# Nanobody variants against a CARDB domain-containing protein

The target is a CARDB domain-containing protein from Bacillales.

Target sequence: MATTTGIITNTGTTPASNVVINIDNDNLSFSSNVVYHVYVWNTLVSKGLVYSNSLNVNANTSQFLSFNIAGNSAYEVQFLVTGNAPADTIITVFGTDSSGNVIPHQRVLQSELTFIAQLNP

Starting nanobody (VHH), numbered sequentially along the chain: EVQLVESGGGLVQPGGSLTLSCAASGSSFSRDYYAWYRQAPGKKRELVAGINSFGNTNYADSVKGRFTISRDNAKNSVYLQMNSLRAEDTAVYYCAVQLFYSPYFDHWGQGTLVTVSS

This is the structural model for those sequences.
């Protein structure tokens, strides 16, 4: 089962230049695999995939990812978590500036991720 | 492996113009994010401009309206058009890339020196 942040508006006086994805595997015994898709919009009507890969997150470890998305009026991140510890693998997403400061109101917590049938292309 | 080669730096008078070029080679795909950074003596490296695979651009406040980043996908090259140059634009300019598949690093060029002096 895949999840999404939904579309996050990135306009105004302090738009995010980066999207940060924090992945925390709180299972003490088992690893998970995380596939991520980072999408952006500018003035286009459809989203464009700008980053995609997968990574393994070992038991009781974390990964901190950052992607340049500056110049885009919106973004979305989708996830597919598989392997042996998906229920204990927690994802949060933040919009940040280039120095890593969190942009106010651009925070998506695990409980706010929405289930979708599959990762979009 | 990705290689970035900058060119076009030089000496120019205040108010003048200069075009920097960055040729990318290796396993580059048209899907990567490219940026220009600059570093003046005694200063931290700062973002100047960036462009993604869809042509969306972003600029530092200090260069908005004077500098233009562009991309030629057929040549796998990125350009920085610098107009109305000022003494404070004097720096080494670096081309950088964040690859479509990479969450952790950019590749960097060697840099090209731009000197704005009368």
């Amino acid at each position: 089962m895949a999840t999404t942040t939904g579309i996050i508006t990135n306009t105004g006086t302090t738009p995010a230049s980066n999207v940060v994805i924090n992945i925390d595997n709180d299972n003490l015994s088992f690893s998970s695999n995380v596939v991520y898709h980072v999408y952006v919009w500018n003035t286009l009507v459809s989203k464009g995939l700008v980053y995609s890969n997968s990574l393994n997150v070992n038991a009781n470890t974390s990964q901190f990812l950052s992607f340049n998305i500056a110049g885009n009026s919106a973004y979305e991140v989708q996830f597919l978590v598989t392997g042996n510890a998906p229920a204990d693998t927690i994802i949060t997403v933040f919009g940040t500036d280039s120095s890593g400061n969190v942009i106010p109101h651009q925070r998506v917590l695990q409980s706010e991720l929405t289930f979708i049938a599959q990762l979009n292309p | 492996e990705v290689q970035l080669v900058e060119s076009g730096g030089g000496l120019v008078q205040p108010g003048g113009s200069l075009t920097l070029s960055c040729a990318a080679s290796g396993s580059s795909f048209s899907r990567d994010y490219y940026a220009w950074y600059r570093q003046a003596p005694g200063k931290k490296r700062e973002l100047v401009a960036g462009i993604n695979s869809f042509g969306n651009t972003n600029y530092a406040d200090s260069v908005k309206g004077r500098f233009t980043i562009s991309r030629d996908n057929a040549k796998n090259s990125v350009y920085l058009q610098m107009n109305s140059l000022r003494a404070e634009d004097t720096a080494v300019y670096y081309c950088a890339v964040q690859l479509f598949y990479s969450p952790y690093f950019d590749h960097w060029g060697q840099g090209t020196l731009v000197t704005v002096s009368s």

All structures here are computer-generated, and the effects on binding are predicted from them rather than measured.

## 1. S102M

In the starting design, the first incumbent, S102 in the binder's CDR3 loop only grazes target F67. What does S102M do?

Prediction: Predicted affinity falls sharply, and the incumbent stays. The variant cannot be placed reliably on the target, so no contacts explain the loss. Methionine may be too long for this part of the loop.

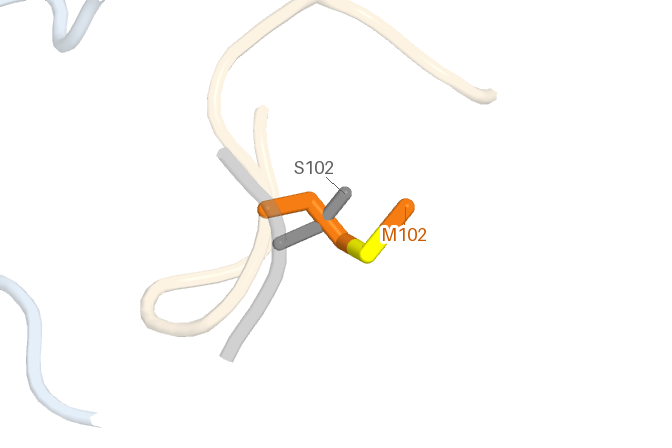
S102M overlaid on the incumbent's pose, with the old side chain gray and the new one orange; target residues, blue in other close-ups, are too distant to appear. In every panel, a dashed line is a polar contact in that particular model; a bond that most other predictions lack is treated as absent in the text.

## 2. F54P

Binder F54, in CDR2, rests against target G48 and V50. How does F54P fare?

Prediction: The variant is predicted to bind far worse and is dropped. No dependable bound arrangement emerges. Proline removes a broad hydrophobic face and restricts the backbone, either of which could unsettle CDR2.

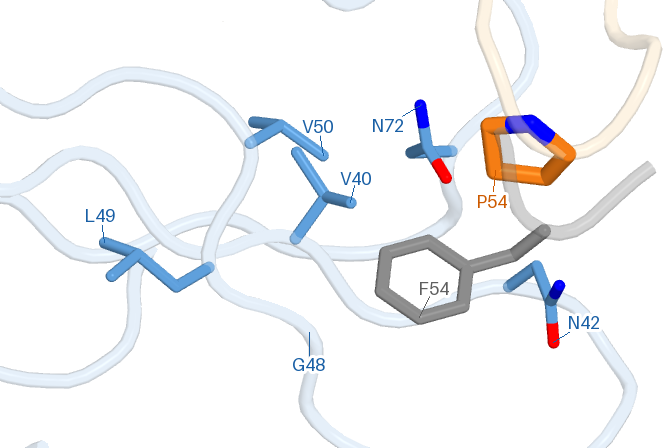
F54P with target V40, N42, G48, L49, V50 and N72.

## 3. R31D

Binder R31, in CDR1, lightly brushes target L49 and V50. What happens when R31D reverses its charge?

Prediction: The change is predicted to be very harmful, so R31 stays. The variant's position on the target is uncertain, and arginine's faint contacts do not explain so large a loss. Charge or loop shape may matter.

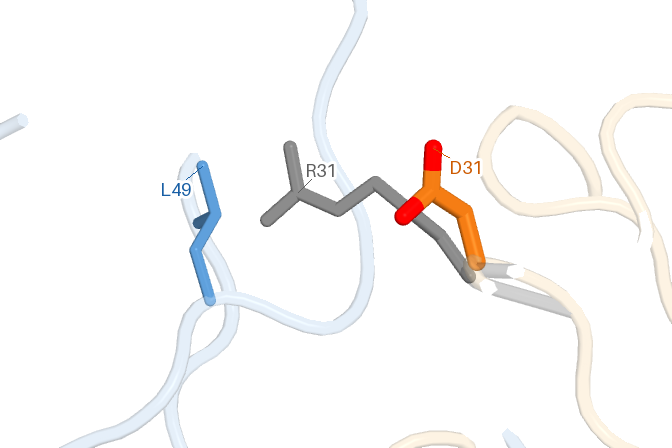
R31D overlaid on the incumbent's pose, beside target L49.

## 4. N52L

Binder N52, in CDR2, makes marginal contact with target V40 and N72. What follows from N52L?

Prediction: Predicted affinity rises sharply, and this variant becomes the incumbent. L52 nestles against target V40, V50, I69 and A70, while binder L47 gains contact with target S98. Leucine is close to asparagine in size but nonpolar, which probably suits this hydrophobic patch better than an amide.

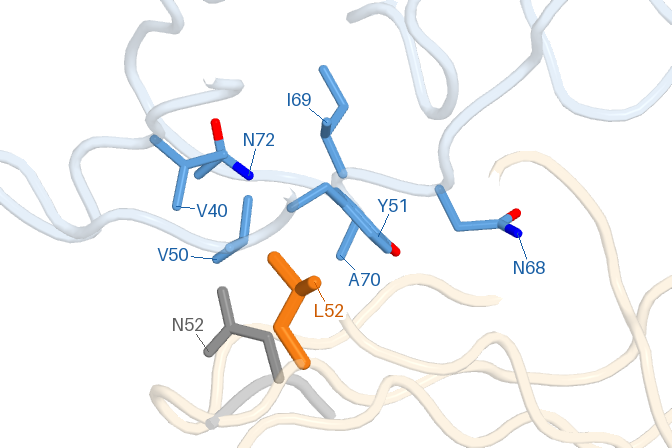
N52L with target residues including V40, V50, I69 and A70.

## 5. P103M

Binder P103, in CDR3, lies against target L65 and F67. How does P103M affect binding?

Prediction: It is predicted to weaken binding greatly, and P103 is kept. The modelled complex is too uncertain to show new contacts. Since methionine is also nonpolar, proline's compact shape or backbone rigidity may be what counts.

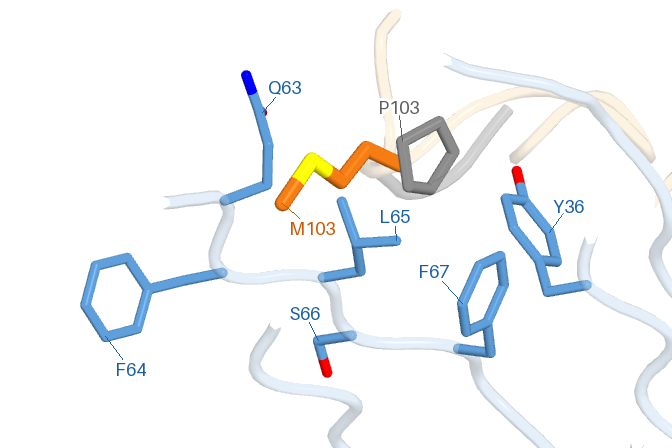
P103M overlaid on the incumbent's pose, near target residues including L65 and F67.

## 6. L52F

Binder L52 sits against target V40, V50, I69 and A70. What comes of adding an aromatic ring with L52F?

Prediction: This is a much poorer predicted binder, so leucine stays. F52 touches target V50, Y51, N68 and I69, but leaves V40 and A70. Binder Y33 gains a hydrogen bond to target N68, yet binder Q98 loses its bond to the target S66 backbone. Binder L47 and N56 also part from target S98 and N72, respectively. The larger ring seems to shift the surrounding interface.

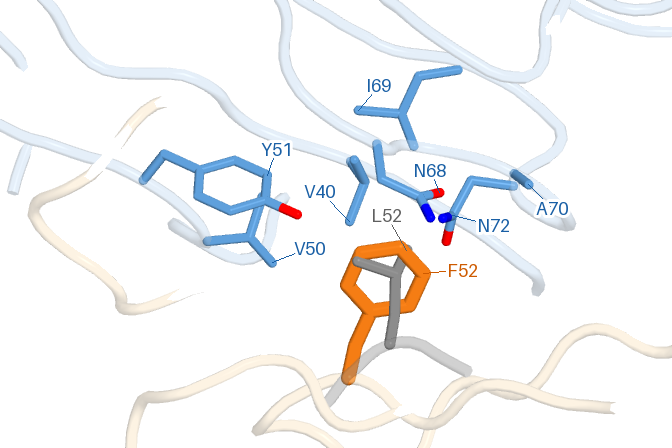
L52F with target residues including V40, V50, Y51, N68 and I69.

## 7. Y33M

Binder Y33, in CDR1, leans on target N68. What is the effect of Y33M?

Prediction: Predicted affinity falls steeply, and the incumbent stands. The variant finds no convincing placement. A flexible methionine may be unable to replace the flat surface that tyrosine offers target N68.

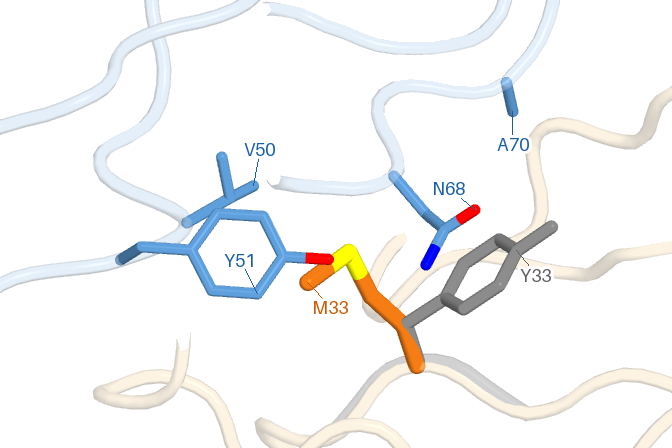
Y33M overlaid on the incumbent's pose, with target V50, Y51, N68 and A70.

## 8. L52Y

Binder L52 makes nonpolar contacts with target V40, V50, I69 and A70. How does L52Y, with its ring and hydroxyl, compare?

Prediction: It is predicted to bind much worse and is set aside. Y52 touches target I69 and A70, hydrogen-bonds to their backbones, and also bonds to target N68 and N72. Binder Y33 gains a hydrogen bond to target N68 as binder Q98 loses one. Binder L47 and N56 again lose their contacts with target S98 and N72. The new bonds apparently cannot offset the extra bulk and lost packing against target V40 and V50.

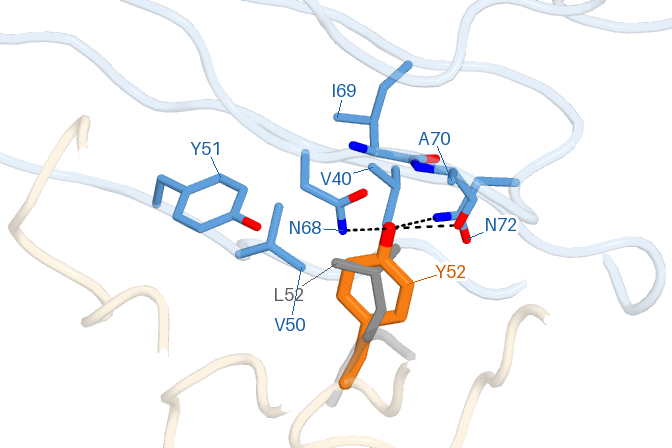
L52Y with target residues including N68, I69, A70 and N72.

## 9. Y104N

Binder Y104, in CDR3, skims target Q63, F64 and L65. Where does Y104N lead?

Prediction: The change is predicted to strengthen binding and joins N52L in the incumbent. N104 forms a backbone-to-backbone hydrogen bond with target S66, and its side chain also bonds to that backbone. The smaller, polar residue probably lets CDR3 settle along the target strand.

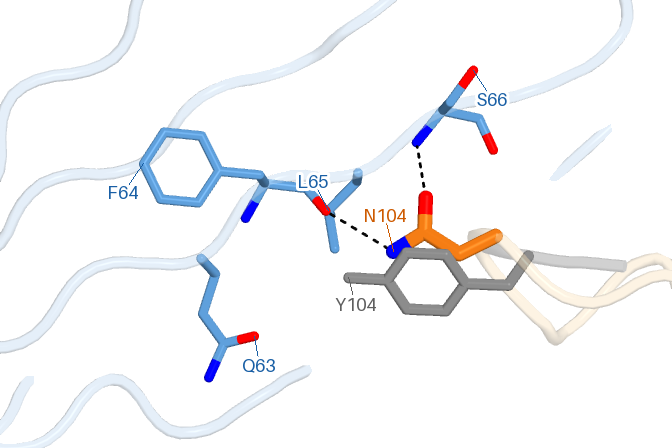
Y104N with target Q63, F64, L65 and S66.

## 10. L52I

In this incumbent, binder L52 contacts target V40, I69 and A70. What does the swap to its isomer, L52I, do?

Prediction: Predicted affinity falls, and L52 remains. I52 keeps target I69 and A70 but loses V40, which binder F54 now touches. Branching closer to the backbone seems to fit the patch less well, despite similar hydrophobicity.

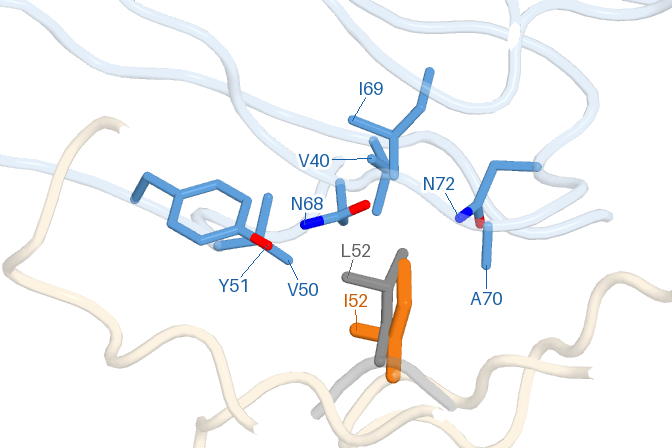
L52I with target residues including V40, I69 and A70.

## 11. F100N

Binder F100, in CDR3, lies along target L49, V50, Y51 and S52, and shares a backbone hydrogen bond with S52. How does F100N turn out?

Prediction: The variant is a far poorer predicted binder and is discarded. No trustworthy complex is modelled. Asparagine could in principle keep the backbone bond, so losing the ring's broad packing is the likelier cause.

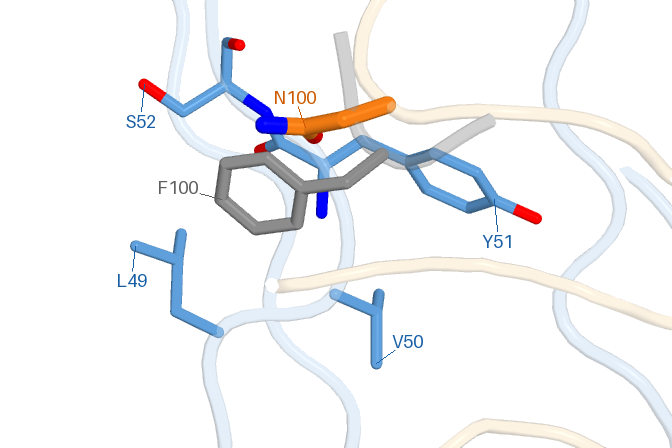
F100N overlaid on the incumbent's pose, with target L49, V50, Y51 and S52.

## 12. S102G

Binder S102 has only slight contact with target F67. What if S102G removes its side chain?

Prediction: This is predicted to weaken binding severely, so serine stays. G102 just reaches target N53, and the binder N104 side chain loses its hydrogen bond to the target S66 backbone. With methionine also faring badly, serine may help shape the loop in a way that neither a long side chain nor flexible glycine can.

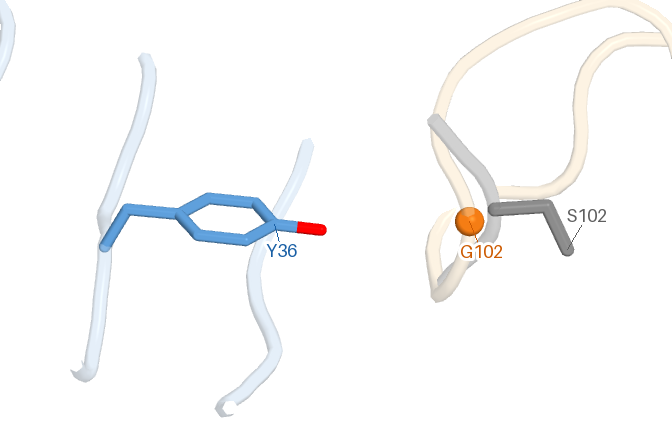
S102G with target Y36.

## 13. Q98G

Binder Q98, in CDR3, presses against target Y51 and F67. It hydrogen-bonds to the backbones of target S66 and N68 and to the N68 side chain. What results from Q98G?

Prediction: The change is predicted to be highly harmful, and Q98 is retained. How the variant would sit is unresolved. Glycine cannot make any of glutamine's side-chain bonds, so the interface probably loses an anchor.

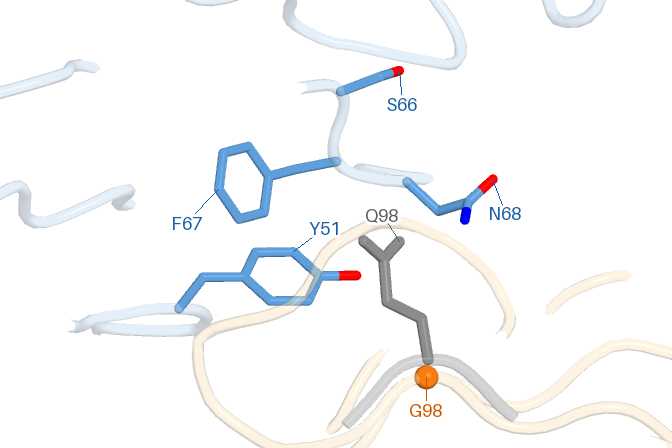
Q98G overlaid on the incumbent's pose, with target Y51, S66, F67 and N68.

## 14. N104R

Binder N104 hydrogen-bonds to the target S66 backbone through both its backbone and its side chain. How does N104R fare?

Prediction: The variant is predicted to bind worse, leaving the incumbent in place. R104 loses both bonds and only brushes target S66, although binder P103 gains a backbone bond to that residue. Like tyrosine, arginine may be too large to sit closely against the strand.

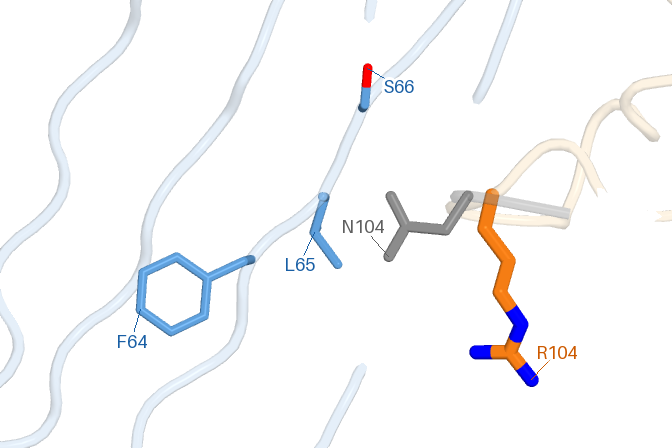
N104R with target F64, L65 and S66.

## 15. P103M

Binder P103 still rests on target L65 and F67, but its neighbor is now N104. What does P103M do in this setting?

Prediction: Predicted affinity again falls sharply, and proline stays. The variant has no reliable placement here either. A similar loss beside both Y104 and N104 suggests that the preference for proline does not hinge on that neighbor.

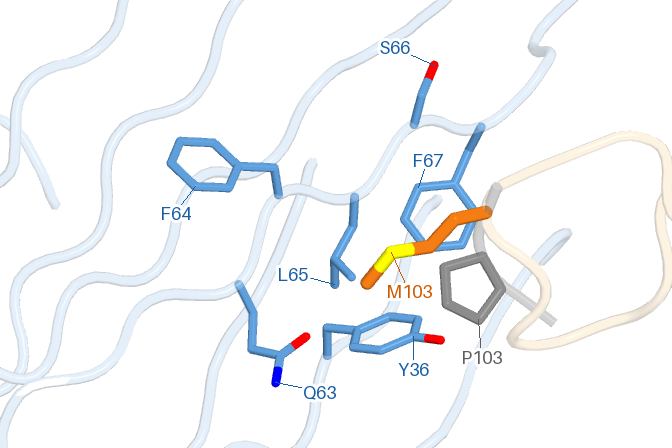
P103M overlaid on the incumbent's pose, with target residues including L65, S66 and F67.

## 16. L99P

Binder L99, in CDR3, makes glancing contact with target Y51. What is the effect of L99P?

Prediction: The change is predicted to be about harmless, but brings no clear gain and is not kept. P99 touches target Y51 just as lightly, which may explain the tolerance. Binder N104 loses both hydrogen bonds to target S66, however, and the contacts do not explain why that costs so little.

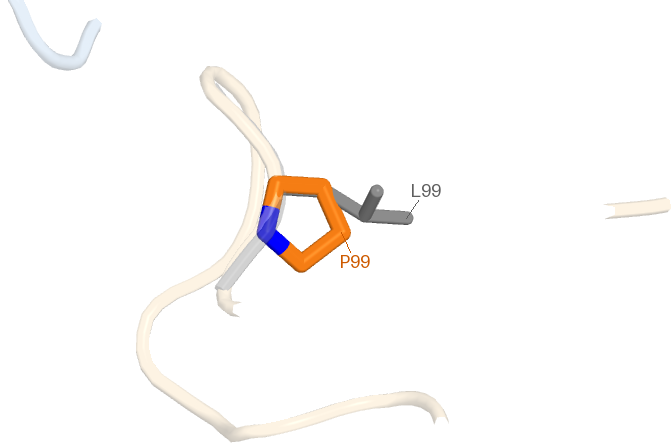
L99P, with no target residue near enough to be drawn.

## 17. Y33V

Binder Y33 sits against target N68. How does Y33V, with its short, branched side chain, compare?

Prediction: It is predicted to bind far worse, and tyrosine stays. The bound arrangement is too doubtful to interpret. Neither valine nor methionine substitutes here, suggesting that tyrosine's ring or hydroxyl supplies something that hydrophobicity alone does not.

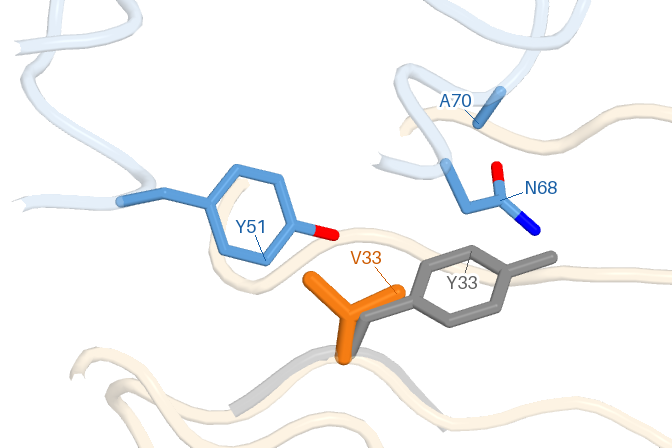
Y33V with target Y51, N68 and A70.

## The final design and what the target wants

The best design is N52L/Y104N, a far better predicted binder than the start, with a confidently modelled interface.

Final sequence: EVQLVESGGGLVQPGGSLTLSCAASGSSFSRDYYAWYRQAPGKKRELVAGILSFGNTNYADSVKGRFTISRDNAKNSVYLQMNSLRAEDTAVYYCAVQLFYSPNFDHWGQGTLVTVSS

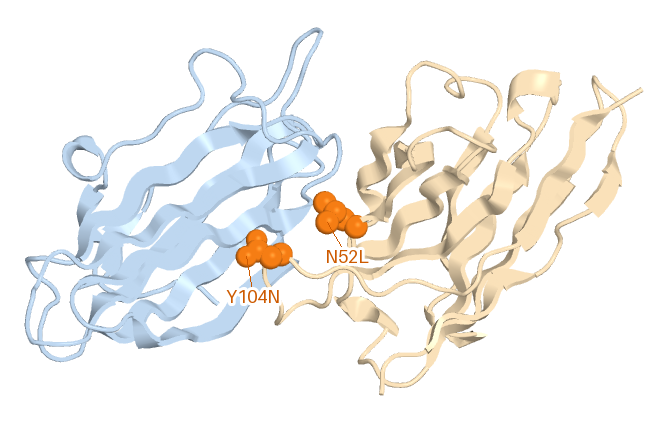
The final complex, with the target pale blue, the binder pale orange and the N52L/Y104N side chains as orange spheres.

In the binder's CDR2, the predictions favor leucine at position 52, against the hydrophobic patch of target V40, I69 and A70. Isoleucine does less well, and asparagine and the aromatic residues tried do much less well, even when tyrosine adds hydrogen bonds. Nearby, binder F54 lays its ring on target G48 and V50. Binder N56, T57 and N58 meet target loop residues N42, G71 and A70, respectively, though no variant tests them.

Along the target's strands, the predictions favor a CDR3 that combines packing with hydrogen bonds to the backbone. The amides of binder Q98 and N104 bond to target S66, and Q98 also to target N68. Binder F100 supplies an aromatic face for target L49 through S52, and binder P103 a compact, rigid contact with target L65 and F67. In CDR1, tyrosine is preferred at position 33, facing target N68.

The predictions argue against removing the binder's rings at 33, 54 and 100, stripping the side chain from 98, or putting long side chains at 102 through 104. They also favor keeping binder R31 and S102, so light contact is no guarantee that a position is free to change. Only L99 takes a change with little predicted effect.